The target was the immunity protein Imm1 from Sphingomonas, or possibly one domain of it. Its binding site spanned strands, helices and loops, mixing acidic side chains with tyrosines and a run of prolines.

Target sequence: MTGRSLEDCLQAIGQAIADVIDGDPDGAFLYAEVEPDMVYEALFLDRNGSVEYIDTSDVLSKALFDAWSASEPGKVWSTLSYAIVGSAFDASFQYPDEISDDEGPEDRRRRVLKARYGDKPIKYPPPPSDAMEV

The binder was a 114-residue nanobody, numbered here sequentially rather than by an antibody scheme. Every structure and outcome below is a prediction, with no measured affinity behind it.

Starting nanobody: QVQLVESGGGLVQAEGSLRLSCLVSGDVSRIRALGWYRQAPGKQREFVARINQFGYISYADSVRGRFTISKDNSKKTLYLQMGSLQPEDTAVYYCRLRGIWLYWGQGTQVTVSS

A model of the two together, with the target as the first chain:
Amino acid sequence: MTGRSLEDCLQAIGQAIADVIDGDPDGAFLYAEVEPDMVYEALFLDRNGSVEYIDTSDVLSKALFDAWSASEPGKVWSTLSYAIVGSAFDASFQYPDEISDDEGPEDRRRRVLKARYGDKPIKYPPPPSDAMEV
Amino acid sequence: QVQLVESGGGLVQAEGSLRLSCLVSGDVSRIRALGWYRQAPGKQREFVARINQFGYISYADSVRGRFTISKDNSKKTLYLQMGSLQPEDTAVYYCRLRGIWLYWGQGTQVTVSS
Repeated sequence: MTGRSLEDCLQAIGQAIADVIDGDPDGAFLYAEVEPDMVYEALFLDRNGSVEYIDTSDVLSKALFDAWSASEPGKVWSTLSYAIVGSAFDASFQYPDEISDDEGPEDRRRRVLKARYGDKPIKYPPPPSDAMEV
Repeated sequence: QVQLVESGGGLVQAEGSLRLSCLVSGDVSRIRALGWYRQAPGKQREFVARINQFGYISYADSVRGRFTISKDNSKKTLYLQMGSLQPEDTAVYYCRLRGIWLYWGQGTQVTVSS
């Protein structure tokens, strides 16, 4: 079992989240999906009824890829949900046989976020301006 | 809004070459990956090639060594150079941008005749 190596990777993910968050990382939630040779993640922070999308970092993205690479053959995951709770973390995985072919990745992320945040609005960066630049 | 417009598809004989282009317009400041996918008739859309935010390039096994992905940031254009084309490469090719959201182009048809 490579649990020590995966555990180290999960600790590194937590540290990378804390490094990109200004202030207390409690309430951070990361959702990640696996694509060929890549892990794509979105990071959110819930502070007192306001949920905000947080830009990731190269360190965090690499930590996620390392965690995926540390998985045993036949136990590679398709998604990761990673929550910081106080000074600890709670990680849960979905595997390929648990992923619906009928659900696209954006719909899946929206469903996961709805399950976690309910009706709380999520603040995203402003949309690109089509009229502001030539 | 981010828009993706593919071009360069067409009809080509086996062993021929094509270069696909994908013009990216809009705010591109949070791009995590740019890539090509394809969908043959009656099949699911499949991954072809990708450049991620770190500059790593990945290829599907079926195209490795024959296709080359590249980009020109000054032209906001993603390319797929396809060589040694076979009838099995016949598909609609889609450009995809992964950022905060996923964006797809309209697709461009590539048809390889034997």

The first trial changed the binder's F to L at position 54 and W to A at position 101, and predicted affinity fell sharply. In CDR2, F54 had rested against target D58 and S61, while W101 in CDR3 had covered target E106 and Y124. The variant could not be placed reliably, and either aromatic loss might have been responsible.

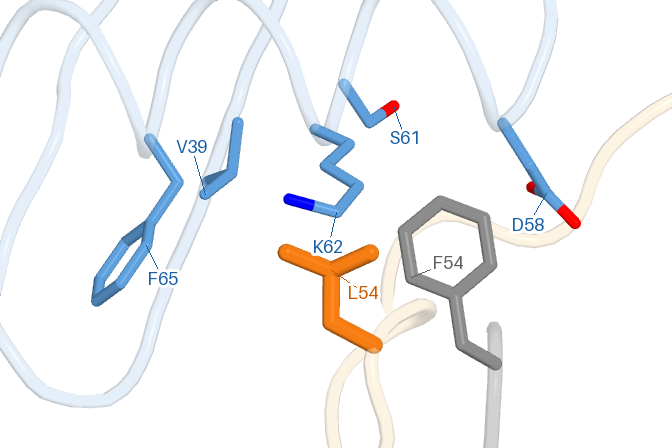
F to L at position 54 near target D58, S61 and F65, with the old side chain gray, the new one orange and target residues blue. In every panel, a dashed line is a polar contact in that particular model; the discussion ignores those that don't recur across predictions.

R to Y at position 32, with I to L at position 100, came out ahead in the prediction. In CDR1, the tyrosine gave up arginine's salt bridge to target E41 but hydrogen-bonded to its side chain and backbone, and to T56. In CDR3, L100 kept contact with target Y53 and Y124. The pose shifted, and binder R30 switched its salt bridge from target D55 to D58. Neither mutation could take sole credit, and the pair became the incumbent, the best design so far.

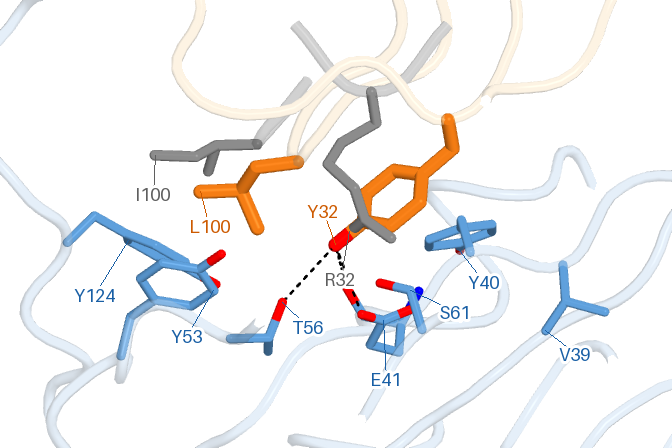
R to Y at position 32 and I to L at position 100, with target Y40, E41, Y53 and Y124.

G to S at position 99 left predicted affinity about level. Both residues only grazed target Y40, so the added hydroxyl apparently found little to do. The incumbent stayed.

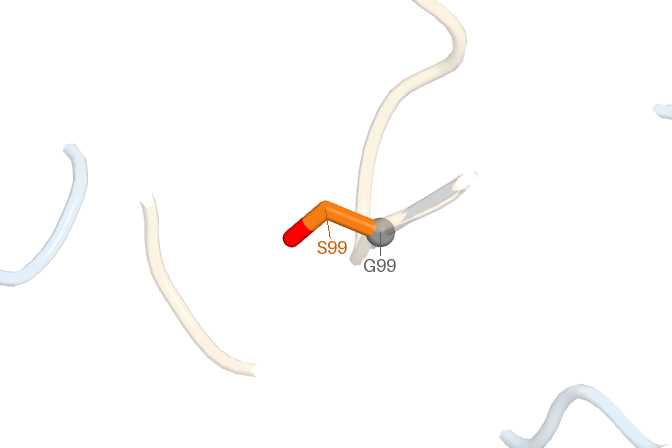
G to S at position 99, with no target residue close enough to draw.

Predicted affinity rose with S to H at position 29 and N to Q at position 52. Serine had lacked a steady partner, whereas histidine lay against target Y53 and P127 and hydrogen-bonded to D55 and the P125 backbone. A ring with polar nitrogens can do both jobs. Q52 kept asparagine's contacts with target D37 and M38, and the pose shifted again. Both mutations were carried forward.

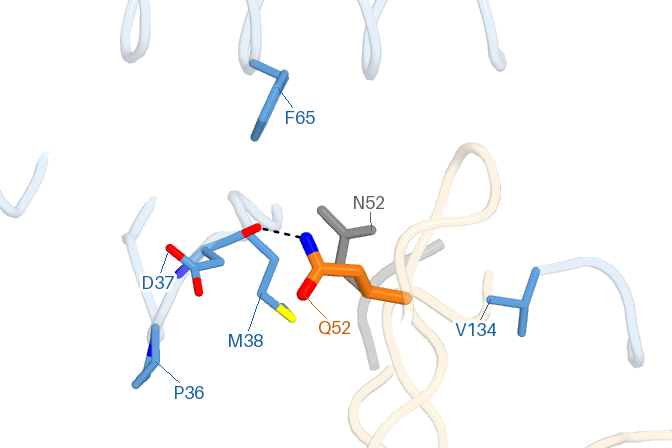
N to Q at position 52, near target P36, D37 and M38.

A to G at position 33, made alone, came out ahead in the prediction and joined the incumbent. Removing the methyl group reduced contact with target M38, while binder S58 gained a hydrogen bond to target D37. The extra room or flexibility may have helped the loops settle, though the contacts did not establish this.

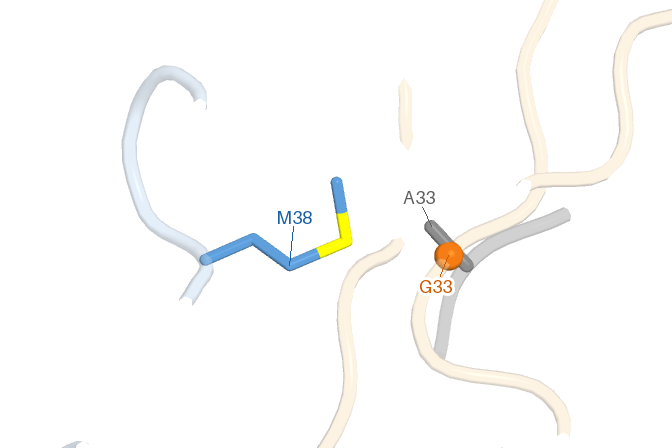
A to G at position 33, beside target M38.

Next came H to Y at position 29 and Y to G at position 32. Predicted affinity dropped steeply, and no dependable pose emerged. Glycine removed the ring that had lain on target M38, Y40 and E41, and tyrosine may have been too long to reproduce histidine's hydrogen bonds.

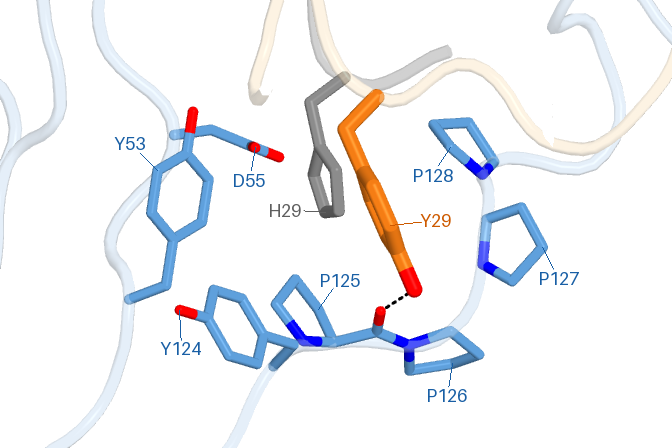
H to Y at position 29, near target Y53, D55 and P125 to P128.

H to G at position 29, with Q to N at position 52, finished far behind in the prediction. Glycine held none of histidine's contacts. N52 traded target M38 for D37 and a hydrogen bond to the P36 backbone. In the shifted pose, binder I31 also lost M132 and V134 on the target's C-terminal tail.

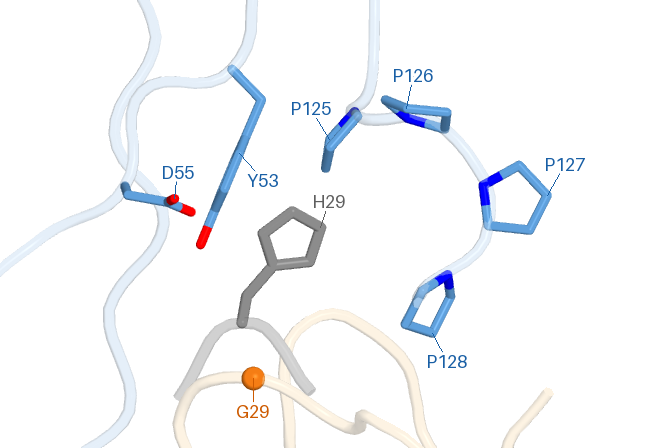
H to G at position 29, near target Y53, D55 and P127.

With G to M at position 33 and R to Y at position 98, predicted affinity fell a long way. R98 had formed salt bridges with target E35 and E106, which neutral tyrosine cannot do, and methionine may have crowded target M38. The model offered no trustworthy pose to check either idea.

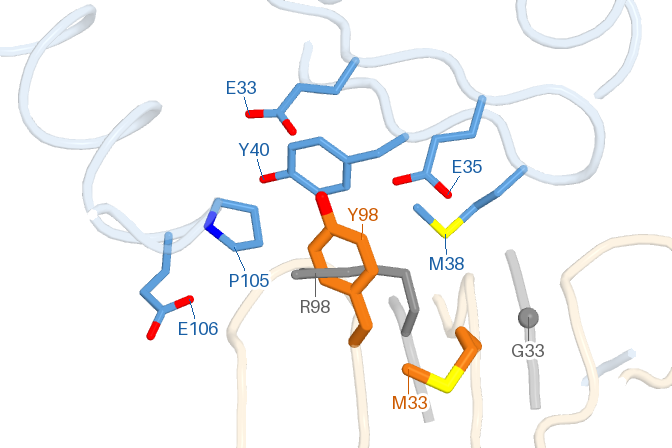
R to Y at position 98 and G to M at position 33, with target E35, M38, Y40 and E106.

R to Y at position 96 lowered predicted affinity. This CDR3 arginine had formed a salt bridge with target E35, which tyrosine merely brushed. Binder R50 picked up a bridge to E35, but some tail contacts disappeared. As a lone mutation, it suggested that positive charge was useful here.

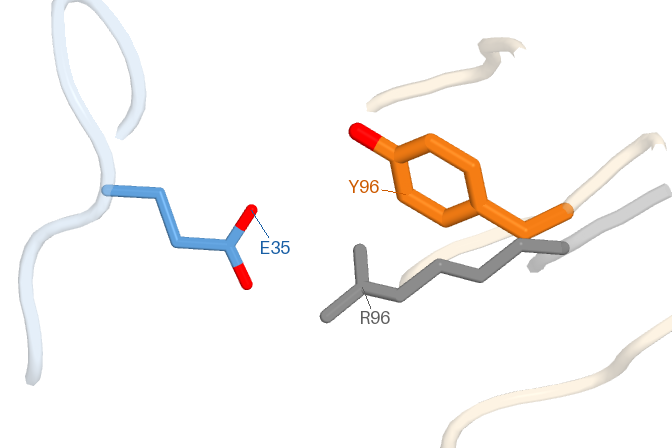
R to Y at position 96, beside target E35.

Changing H back to S at position 29 put the design far behind in the prediction. Serine only skimmed target P125 to P128, losing the contact with Y53 and the hydrogen bonds to D55 and P125. This isolated histidine's value in the incumbent, probably a matter of reach as well as polarity.

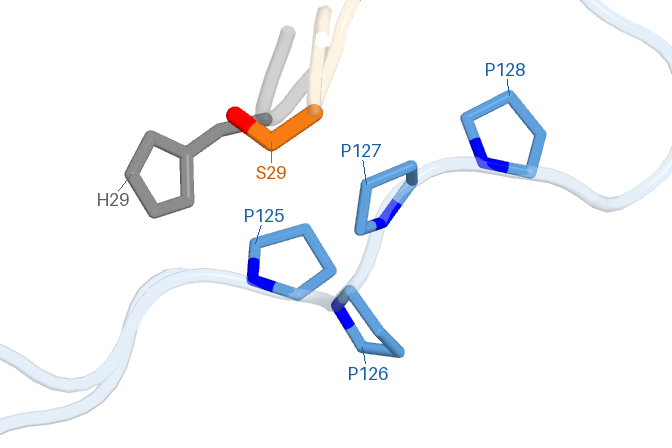
H to S at position 29 near target P125 to P128, with the old binder laid onto the new pose.

L to F at position 34 and L to Y at position 100 brought a large fall in predicted affinity. F34 lost leucine's contacts with target M132 and V134. Y100 kept target Y53 and reached P125, but lost A42, Y124 and the backbone hydrogen bond to R109. Rigid rings may have fitted these spaces less well than leucine.

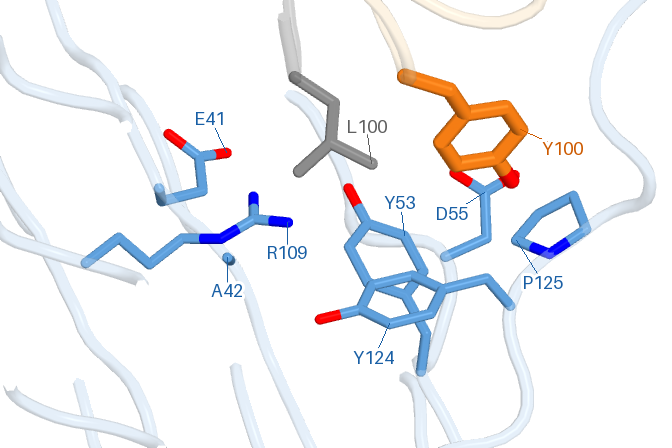
L to Y at position 100, among target A42, Y53, R109 and Y124.

I to L at position 31, together with L to R at position 102, came out far behind in the prediction, without a reliable pose. I31 had nestled against target M132 and V134, and L102 had hydrogen-bonded to target E106 through its backbone. Arginine could in principle keep that bond and leucine is still hydrophobic, so the old contacts did not explain the fall.

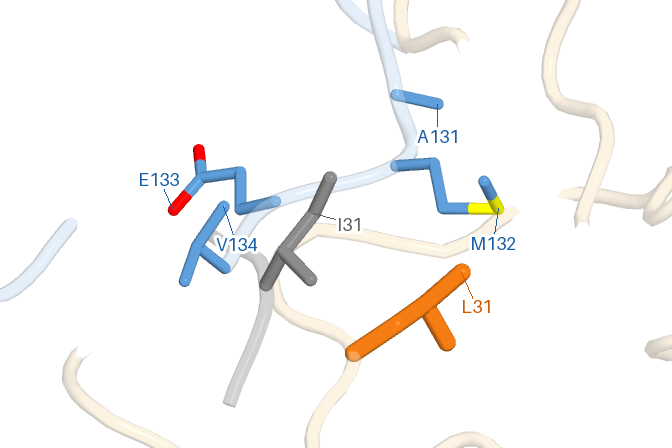
I to L at position 31, beside target M132 and V134.

Predicted affinity fell heavily after R to L at position 96 and L to I at position 100. L96 lost the salt bridge to target E35, again pointing to a role for charge. I100 kept most of leucine's contacts, exchanging target A42 for P125. The pose shifted, however, and binder H29 lost target Y53 and P127.

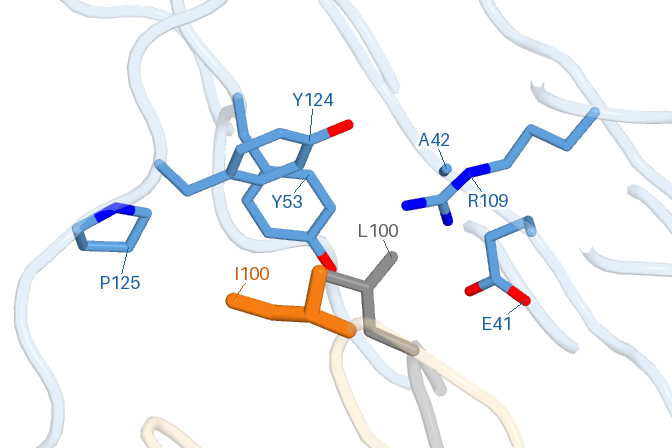
L to I at position 100, with target A42, Y53, Y124 and P125.

R to N at position 30 and L to W at position 100 left the design far behind in the prediction, with its placement uncertain. Asparagine could not replace R30's salt bridge to target D58 and probably lacked the reach for its hydrogen bonds to T56 and S61. Tryptophan may also have overfilled leucine's space.

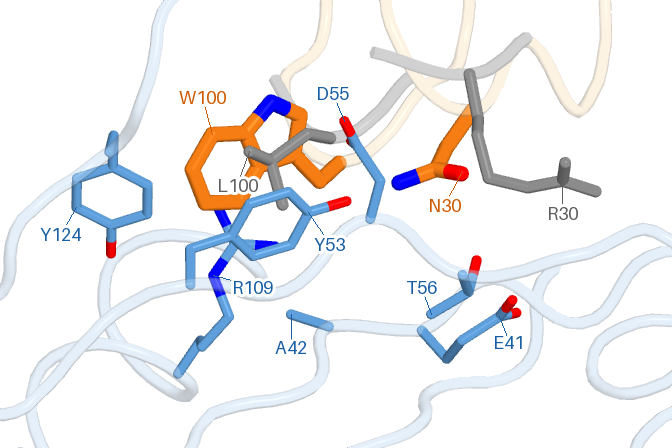
L to W at position 100 and R to N at position 30 near target A42, Y53, T56 and Y124, with the variant laid onto the earlier design's pose.

For L to R at position 34 and S to F at position 58, predicted affinity fell. The charged R34 made no lasting contact where leucine had met the hydrophobic target residues M132 and V134. In CDR2, F58 lost serine's hydrogen bond to target D37 and only brushed P36 and D37.

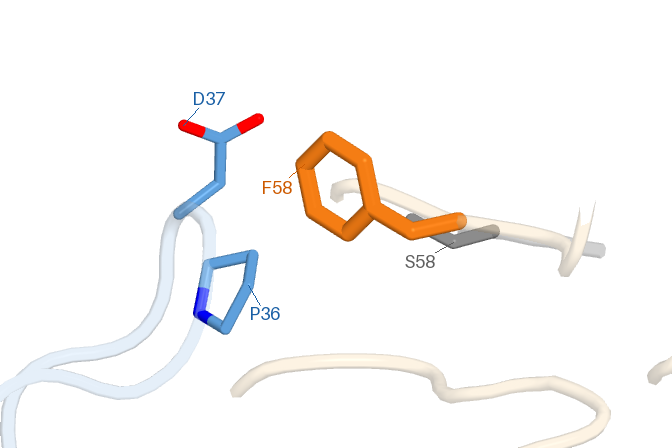
S to F at position 58, near target P36 and D37.

G to P at position 33, paired with Y to K at position 56, trailed far behind in the prediction and yielded no convincing pose. Proline may have constrained CDR1, and lysine removed the CDR2 ring that had rested against target F65.

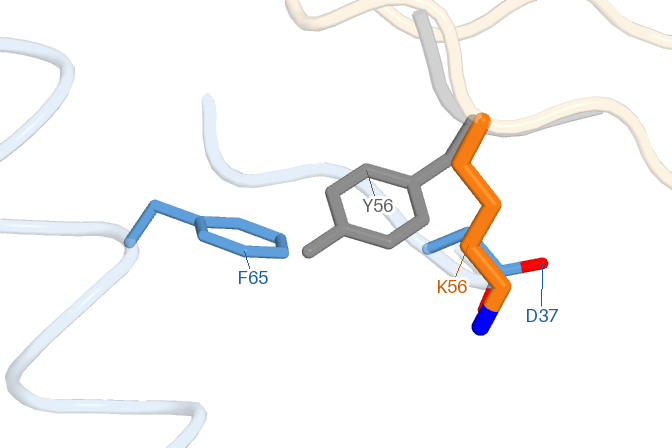
Y to K at position 56 near target D37 and F65, with the variant laid onto the earlier design's pose.

G to D at position 33 and I to Y at position 51 sent predicted affinity far down. D33 still hardly met target M38, and it brought negative charge to an acidic site. Y51 made fuller contact with target V134 than isoleucine had. Despite new contacts elsewhere, binder Y32 lost a hydrogen bond to target E41, and binder Q52 and Y56 lost target M38 and F65.

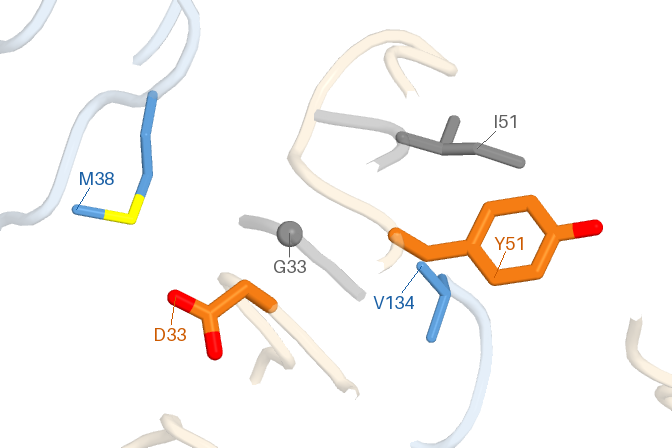
I to Y at position 51 and G to D at position 33, with target M38 and V134.

The best design was therefore the incumbent from the fifth trial, carrying H29, Y32, G33, Q52 and L100. It came out far ahead of the start in the prediction, with a confidently modelled interface.

Final nanobody: QVQLVESGGGLVQAEGSLRLSCLVSGDVHRIYGLGWYRQAPGKQREFVARIQQFGYISYADSVRGRFTISKDNSKKTLYLQMGSLQPEDTAVYYCRLRGLWLYWGQGTQVTVSS

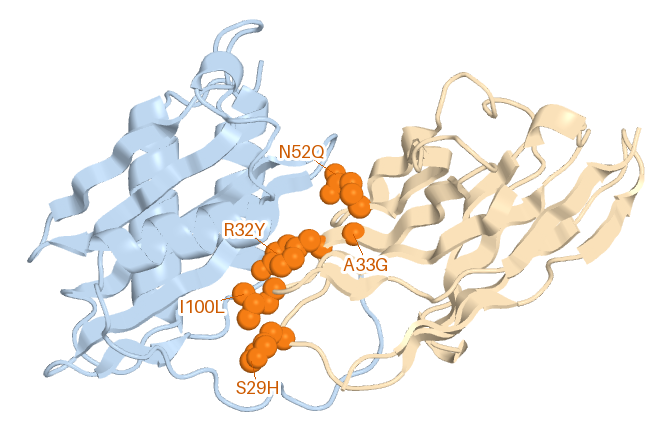
The whole final complex, with the target pale blue, the binder pale orange and side chains that differ from the start as orange spheres.

For this target, the predictions favored a binder with histidine at 29, reaching target Y53, D55 and the prolines, glycine at 33 beside target M38, and arginine at 96 against target E35. Single mutations supported each of those choices.

The remaining preferences rested on contacts and paired mutations, and were less certain. Binder arginines at 30 and 98 complemented target D58, E35 and E106, and tyrosine at 32 combined ring contact with hydrogen bonds to target E41. Aromatics at 54 and 56 met target F65, and tryptophan at 101 covered target E106 and Y124. Aliphatic side chains suited binder positions 31 and 34, against target M132 and V134, and position 100, against target Y53 and Y124. The predictions argued for avoiding small residues at 29, added bulk at 33, aromatic rings at 34 or 100, and the loss of positive charge facing the target's acidic side chains.